The target is a DUF4926 domain-containing protein from Eubacteriales, and the sequence here may be just one domain of it. The site lies mostly on strands, with some neighbouring loops, and mixes hydrophobic side chains with charged ones.

Target sequence: MYYKQVMLYAVRTPCGEDVIEGEFVGVRTKSGNEYYGILYDVGSEELKVVVVTDSDKEVSIKYSDIESLSPESKDF

Starting antibody Fv, heavy and light chains: VH: EVQLVESGAEVKKPGSSVKVSCKASGGTSKIYAYTWVRQAPGQGLEWVGGFLNIIDRRNYAQKFQGRVTITADESTSTAYMELTSLTSEDTAVYYCARRDYKADDYSIPWGQGTLVTVSS VL: DIQLTQSPSSLSASVGDRVTITCQASQDIEGFLNWYQQKPGKAPNLLIYDADKLKTGVPSRFRGSGSGTDFTFTISSLQPEDIATYYCQQKDSHPWTFGQGTRLEIK

Predicted complex (target, then binder):
Amino acid sequence: MYYKQVMLYAVRTPCGEDVIEGEFVGVRTKSGNEYYGILYDVGSEELKVVVVTDSDKEVSIKYSDIESLSPESKDF
Amino acid sequence: EVQLVESGAEVKKPGSSVKVSCKASGGTSKIYAYTWVRQAPGQGLEWVGGFLNIIDRRNYAQKFQGRVTITADESTSTAYMELTSLTSEDTAVYYCARRDYKADDYSIPWGQGTLVTVSS
Amino acid sequence: DIQLTQSPSSLSASVGDRVTITCQASQDIEGFLNWYQQKPGKAPNLLIYDADKLKTGVPSRFRGSGSGTDFTFTISSLQPEDIATYYCQQKDSHPWTFGQGTRLEIK
């Protein structure tokens, strides 16, 4: 076992909450989709979630399509 | 990119068990999933099951439920698939694959495959 | 379980030909479909993910399209090294399933 430095990106919500890569999130899109899973990639125009409630499918969600995003617990 | 090396070929008797290992090396993420897929001689690919580390969740195809166990040892970066009550219909090459959930490149490296032969 | 049916099961084509393989899902899988290439004696190799996205490093002659239930994989100009079996794989629902494969040979 060894320690190493890592870099993680976060998304800042309009309400000032920061959600870090590796955290559980709930995302509702403007088109009405709802995703619950692990935020694993915070990009410049979109973020990616592995949807753990639905066969671990991976979704990319543009920031422009996000209606709401919130941190969640792994037990939902 | 993560590289996967599987354990060597095995010859087994009907009714016995086999445990195939899959050692990962290279860059790794905190969030990853192993997938096991098999291929009988001259046949297509069949999903056996998978493991998602962060929630310690295992999923198995129904036909293997009760006979397969997928585990991982994070200290050695090694995943295992154990299949019990073997029959000749389990003769196949068993592949492991790994998805590291991180920024950028979508990638699913595969092991080289492990031939398991079940014969009396 | 979601069944994936590939067509054709095998085909022969000449170098430089456009090759088209289809994959039909038994239910709507949106764009949650991957395409793999497998050469004899080797593990499958990912070419296309999420129906139409080319994996980094894969030649641009490979292309995927489709959504819902009907998907298409195309090689724009067949090369000798493209001799392989091609599989589609859905990742919309567990158990993940594969098509039966399409064996591609060069005339």

Numbering is sequential along each chain. Binder residues are marked heavy or light, and all others belong to the target. Nothing here comes from an assay: the structures and every effect on binding are computed. Each trial modifies the best design so far, the current lead.

Trial 1. Is lysine in place of heavy Tyr101 favourable or unfavourable for binding?

Result: Strongly unfavourable, the model predicts. This CDR-H3 tyrosine rests against target Tyr40, Val50 and Glu58, whereas the lysine variant cannot be placed reliably. A flexible, charged chain probably cannot stand in for the broad ring.

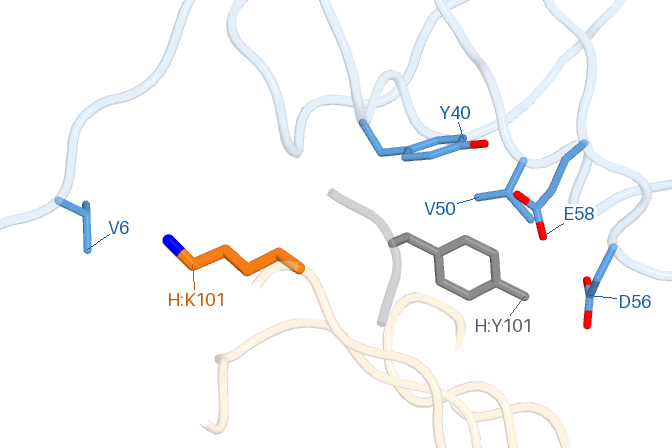
Lysine (orange) in place of heavy Tyr101 (gray), overlaid on the earlier pose, with target Tyr40, Val50 and Glu58 (blue). Throughout, dashed lines are the polar contacts of just the one model drawn; some don't hold up in repeat predictions, and the text doesn't count them.

Trial 2. What is the verdict on phenylalanine in place of heavy Leu52?

Result: Beneficial for predicted binding, making this the current lead. In CDR-H2, leucine only grazes target Val52 and Asp56. Phenylalanine sits against both and reaches Ile38 and Val50, although heavy Ile54 loses touch with Ile38. The ring seems to fill this largely hydrophobic patch better.

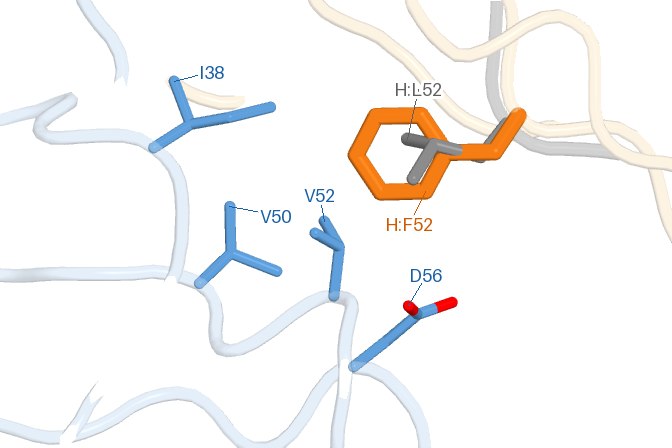
Phenylalanine in place of heavy Leu52, with target Ile38, Val50, Val52 and Asp56.

Trial 3. With phenylalanine in place of heavy Ile55 and valine in place of heavy Ala103, is binding worse than the current lead's?

Result: Yes, it is predicted to be far worse. The isoleucine contacts target Phe24 and Val52, and the alanine meets Asp41. The variant yields no dependable structure. Added bulk may be responsible, but neither substitution can be singled out.

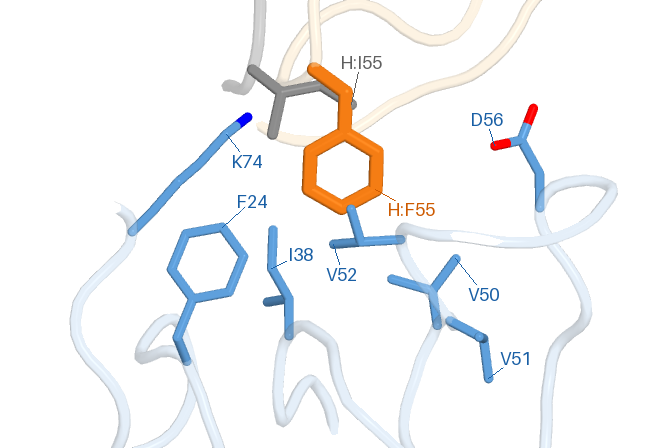
Phenylalanine in place of heavy Ile55, with target Phe24, Ile38 and Val52.

Trial 4. Does the design retain less affinity with asparagine in place of light Phe32?

Result: No, computed affinity is about the same, and the current lead stays. The CDR-L1 phenylalanine lies against target Lys57, which asparagine hardly reaches. Heavy Ile54 regains Ile38, while heavy Tyr106 loses Glu58. The light-chain ring appears dispensable.

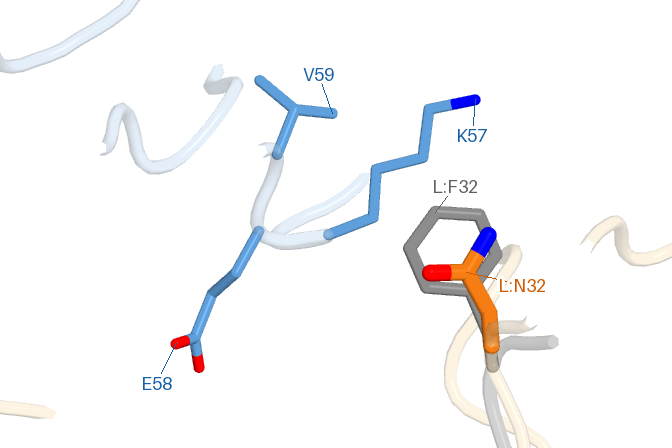
Asparagine in place of light Phe32, with target Lys57, Glu58 and Val59.

Trial 5. Do arginine in place of heavy Ala103 and phenylalanine in place of heavy Tyr106 bring a gain in affinity?

Result: Yes, predicted affinity improves, and both are carried forward. Alanine touches only target Asp41. Arginine also reaches Tyr9, forms a salt bridge with Glu21 and hydrogen-bonds to the Met7 backbone, while its own backbone pairs with that of Tyr40. The new phenylalanine gives up most of the tyrosine's contact with Glu58, which gains a salt bridge to light Lys91. Heavy Ile54 also settles against Phe24 and Ile38. A long, positive side chain plausibly suits the acidic patch, though this trial cannot divide the credit.

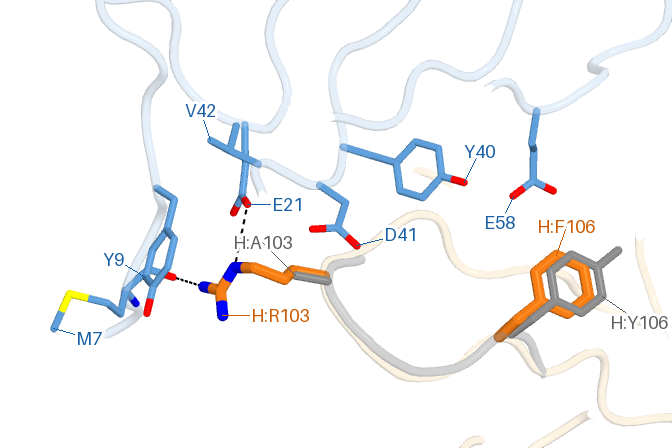
Arginine in place of heavy Ala103 and phenylalanine in place of heavy Tyr106, with target Tyr9, Glu21, Asp41 and Glu58.

Trial 6. Does leucine in place of heavy Phe106 favour or disfavour binding?

Result: Neither; it looks neutral in the model and is not kept. Phenylalanine merely brushes target Glu58, and leucine skims Tyr40, Lys48 and Glu58, suggesting a peripheral position. Heavy Asp104 gains a backbone hydrogen bond to Asp41, but this brings like charges together.

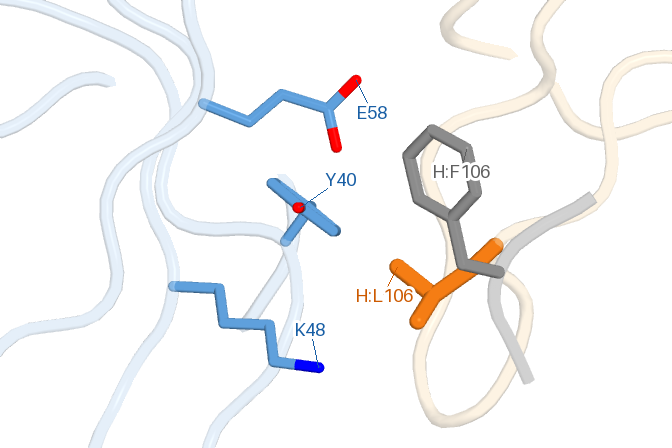
Leucine in place of heavy Phe106, with target Tyr40, Lys48 and Glu58.

Trial 7. What is the verdict on methionine in place of heavy Ile55 with tyrosine in place of light Phe32?

Result: Neutral for predicted binding, so the current lead stands. Methionine keeps isoleucine's contacts with target Phe24 and Val52 and adds Lys74. Tyrosine keeps Lys57 but drops Val59, and light Trp96 loses its hydrogen bond to the Ser55 backbone. Small gains and losses may cancel.

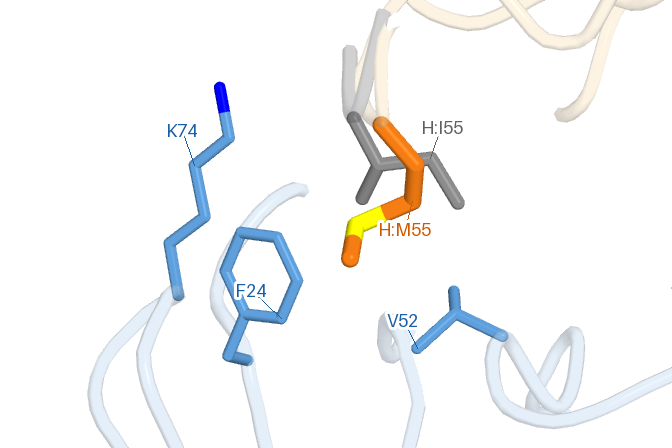
Methionine in place of heavy Ile55, with target Phe24, Val52 and Lys74.

Trial 8. Is the variant with valine in place of heavy Tyr101 a worse binder than the current lead?

Result: Yes, it is expected to be much worse. The model finds no convincing arrangement for the complex. Valine is probably too short to span target Tyr40, Val50 and Glu58 as tyrosine does.

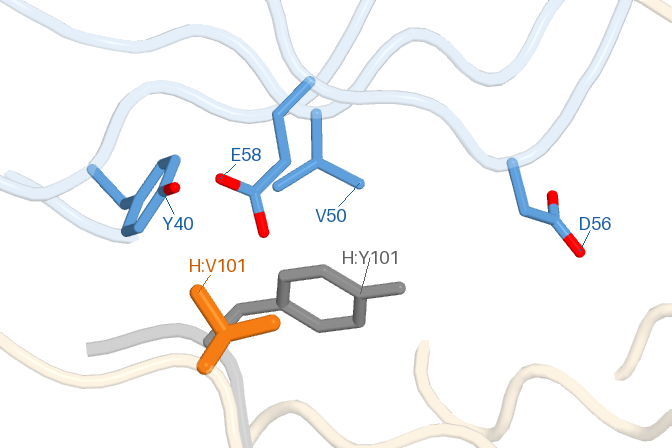
Valine in place of heavy Tyr101, with target Tyr40, Val50 and Glu58.

Trial 9. Is less affinity retained with serine in place of heavy Phe52 and tryptophan in place of light Phe32?

Result: Yes, far less, by prediction. Serine hydrogen-bonds to target Asp56 but gives up the ring's packing against Ile38, Val50 and Val52. Tryptophan holds Lys57 and loses Val59, while light Asp92 and light Trp96 lose hydrogen bonds to Ser55. Uncovering the hydrophobic patch is a likely cause, though neither substitution is tested alone.

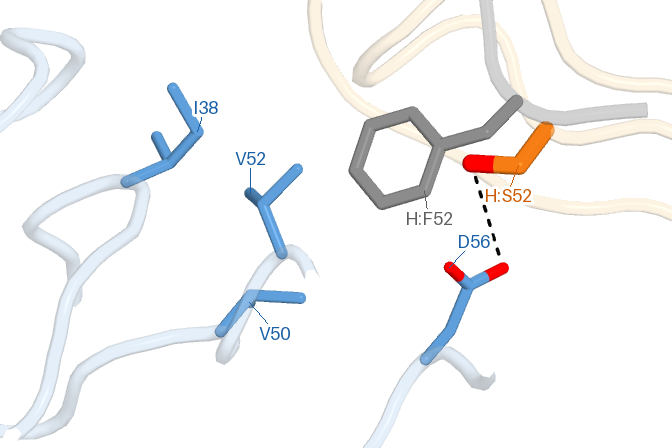
Serine in place of heavy Phe52, with target Ile38, Val50, Val52 and Asp56.

Trial 10. Do tyrosines in place of light Phe32 and light His94 raise affinity?

Result: Yes, modelled affinity improves, and both join the current lead. In CDR-L3, histidine contacts only target Ser55, whereas light Tyr94 also leans on Asp56 and hydrogen-bonds to it. Light Tyr32 keeps Lys57 and loses Val59. The light Lys91 salt bridge to Glu58 and the light Trp96 bond to Ser55 disappear. The added hold on Asp56 may outweigh these losses, but the gain belongs to the pair.

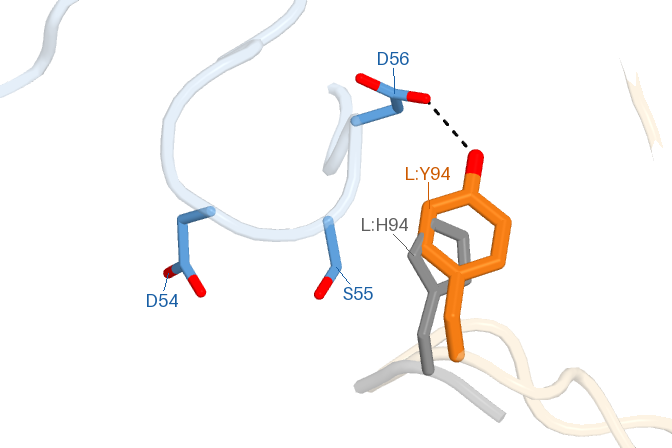
Tyrosine in place of light His94, with target Asp54, Ser55 and Asp56.

Trial 11. Are tyrosine in place of heavy Ile31 and arginine in place of heavy Lys102 favourable or unfavourable together?

Result: Very unfavourable for computed binding. The CDR-H1 isoleucine fits against target Gly22 and Ile38, and tyrosine keeps only Ile38. Lysine grazes Tyr40 and Asp41, arginine just Tyr40. These modest changes do not explain so large a drop.

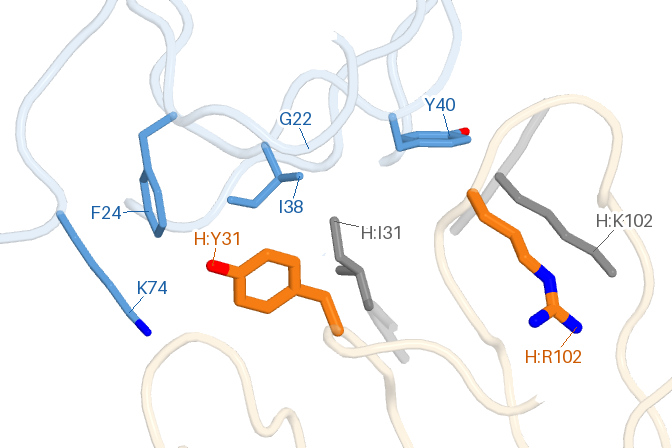
Tyrosine in place of heavy Ile31 and arginine in place of heavy Lys102, with target Gly22, Ile38 and Tyr40.

Trial 12. Does tyrosine in place of heavy Phe52 make a worse binder than the current lead?

Result: Yes, far worse in the model. Both rings contact target Ile38, Val50, Val52 and Asp56, but heavy Ile31 now loses Gly22 and light Tyr94 no longer rests against Asp56. The extra hydroxyl may be costly to bury, or may nudge its neighbours aside.

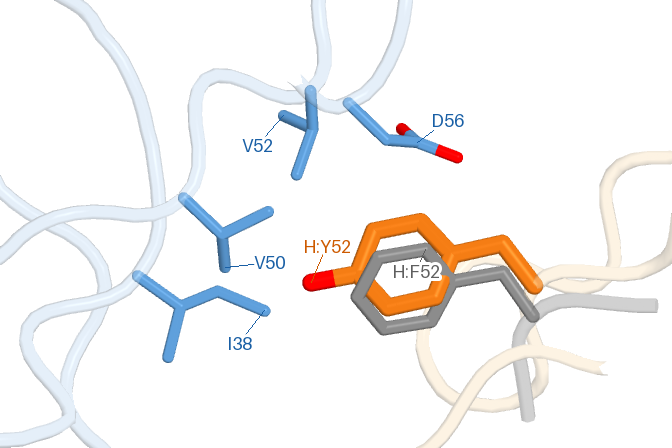
Tyrosine in place of heavy Phe52, with target Ile38, Val50, Val52 and Asp56.

Trial 13. Does the design hold less affinity with glycine in place of heavy Tyr101 and lysine in place of heavy Arg103?

Result: Yes, predicted affinity falls sharply. No trustworthy binding geometry emerges. Glycine removes the ring that covers target Tyr40, Val50 and Glu58, while lysine keeps the charge but may not reproduce arginine's fit around Glu21. Either could contribute.

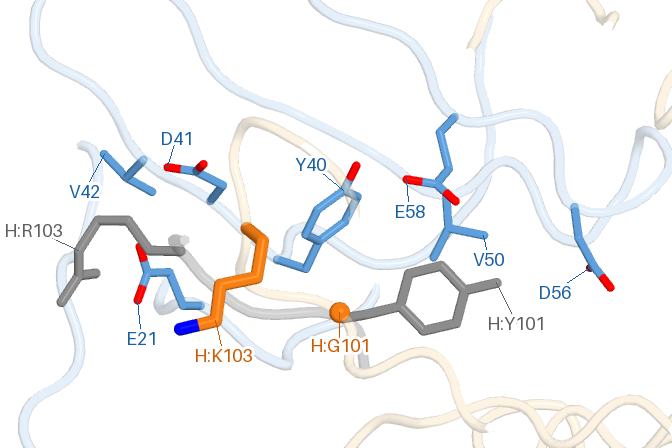
Glycine in place of heavy Tyr101 and lysine in place of heavy Arg103, overlaid on the earlier pose, with target Glu21, Tyr40, Val50 and Glu58.

Trial 14. Is leucine in place of heavy Arg103 a gain-of-affinity substitution?

Result: No, it greatly reduces computed affinity. Leucine still touches target Tyr9, Glu21 and Asp41, but the Glu21 salt bridge and the backbone bond with Tyr40 are gone. Heavy Phe52 also loses Ile38, although heavy Tyr101 gains a hydrogen bond to Glu58. This acidic patch seems to need polar partners as well as packing.

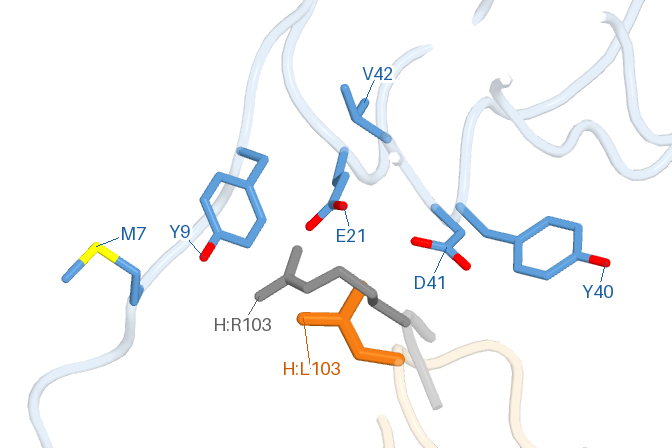
Leucine in place of heavy Arg103, with target Tyr9, Glu21, Tyr40 and Asp41.

Trial 15. Is proline in place of heavy Ile55 favourable or unfavourable for binding?

Result: Markedly unfavourable, by prediction. Proline meets target Phe24 and Val52 just as isoleucine does, so its contacts offer no explanation. Its constrained backbone may strain CDR-H2.

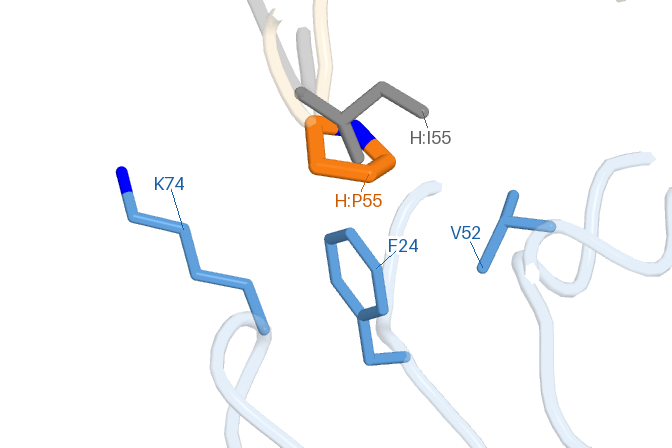
Proline in place of heavy Ile55, with target Phe24, Val52 and Lys74.

Trial 16. What is the verdict on isoleucine in place of heavy Tyr101?

Result: Highly detrimental to predicted binding. Isoleucine keeps target Tyr40 and Val50 but misses Glu58, and heavy Arg103 loses its backbone bond with Tyr40. Hydrophobicity alone appears insufficient, and the tyrosine may also help position the loop.

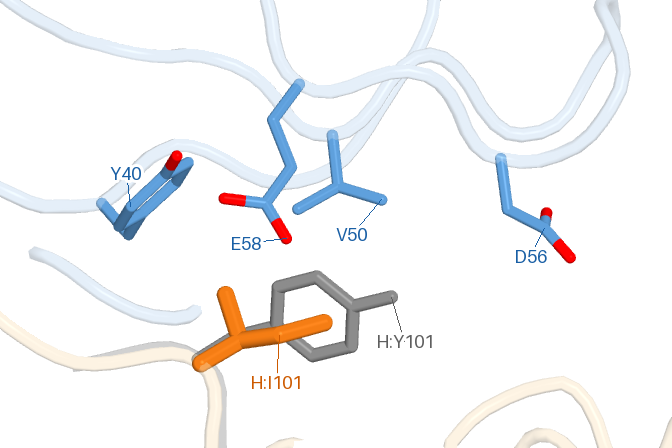
Isoleucine in place of heavy Tyr101, with target Tyr40, Val50 and Glu58.

The best design overall comes from trial 10 and is predicted to bind far better than the start. Its new residues are heavy Phe52, heavy Arg103, heavy Phe106, light Tyr32 and light Tyr94.

Final sequence: VH: EVQLVESGAEVKKPGSSVKVSCKASGGTSKIYAYTWVRQAPGQGLEWVGGFFNIIDRRNYAQKFQGRVTITADESTSTAYMELTSLTSEDTAVYYCARRDYKRDDFSIPWGQGTLVTVSS VL: DIQLTQSPSSLSASVGDRVTITCQASQDIEGYLNWYQQKPGKAPNLLIYDADKLKTGVPSRFRGSGSGTDFTFTISSLQPEDIATYYCQQKDSYPWTFGQGTRLEIK

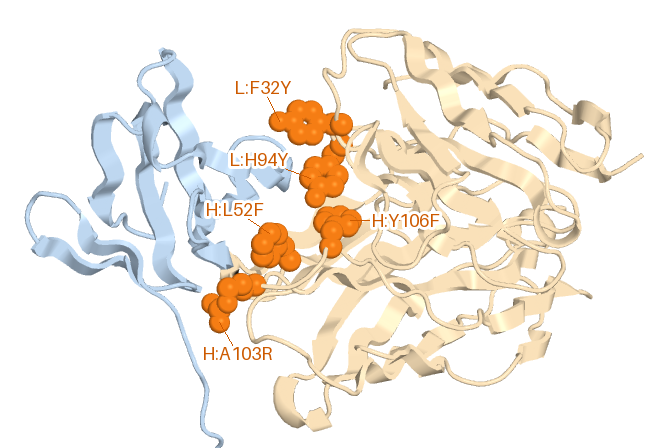
The final complex, with the target pale blue, the binder pale orange and side chains that differ from the start as orange spheres.

The predictions favour an interface carried mainly by three heavy-chain side chains. Heavy Phe52 lays a nonpolar ring over target Ile38, Val50 and Val52. Heavy Tyr101 spans Tyr40, Val50 and Glu58, and none of the nonaromatic replacements tried comes close. Heavy Arg103 brings reach and positive charge to Glu21 and Asp41.

Around them, heavy Ile31 and heavy Ile55 supply aliphatic packing, while heavy Arg57, heavy Arg99 and light Asp92, never varied, pair with the opposite charges of Asp56, Glu58 and Lys57. Light Tyr94 offers Asp56 a hydrogen bond, though its benefit is seen only alongside light Tyr32. Light position 32 and heavy position 106 look comparatively tolerant.

The same predictions argue against a hydroxyl at heavy 52, removing the ring at heavy 101, a purely hydrophobic residue at heavy 103, proline at heavy 55, and the pairing of heavy Tyr31 with heavy Arg102.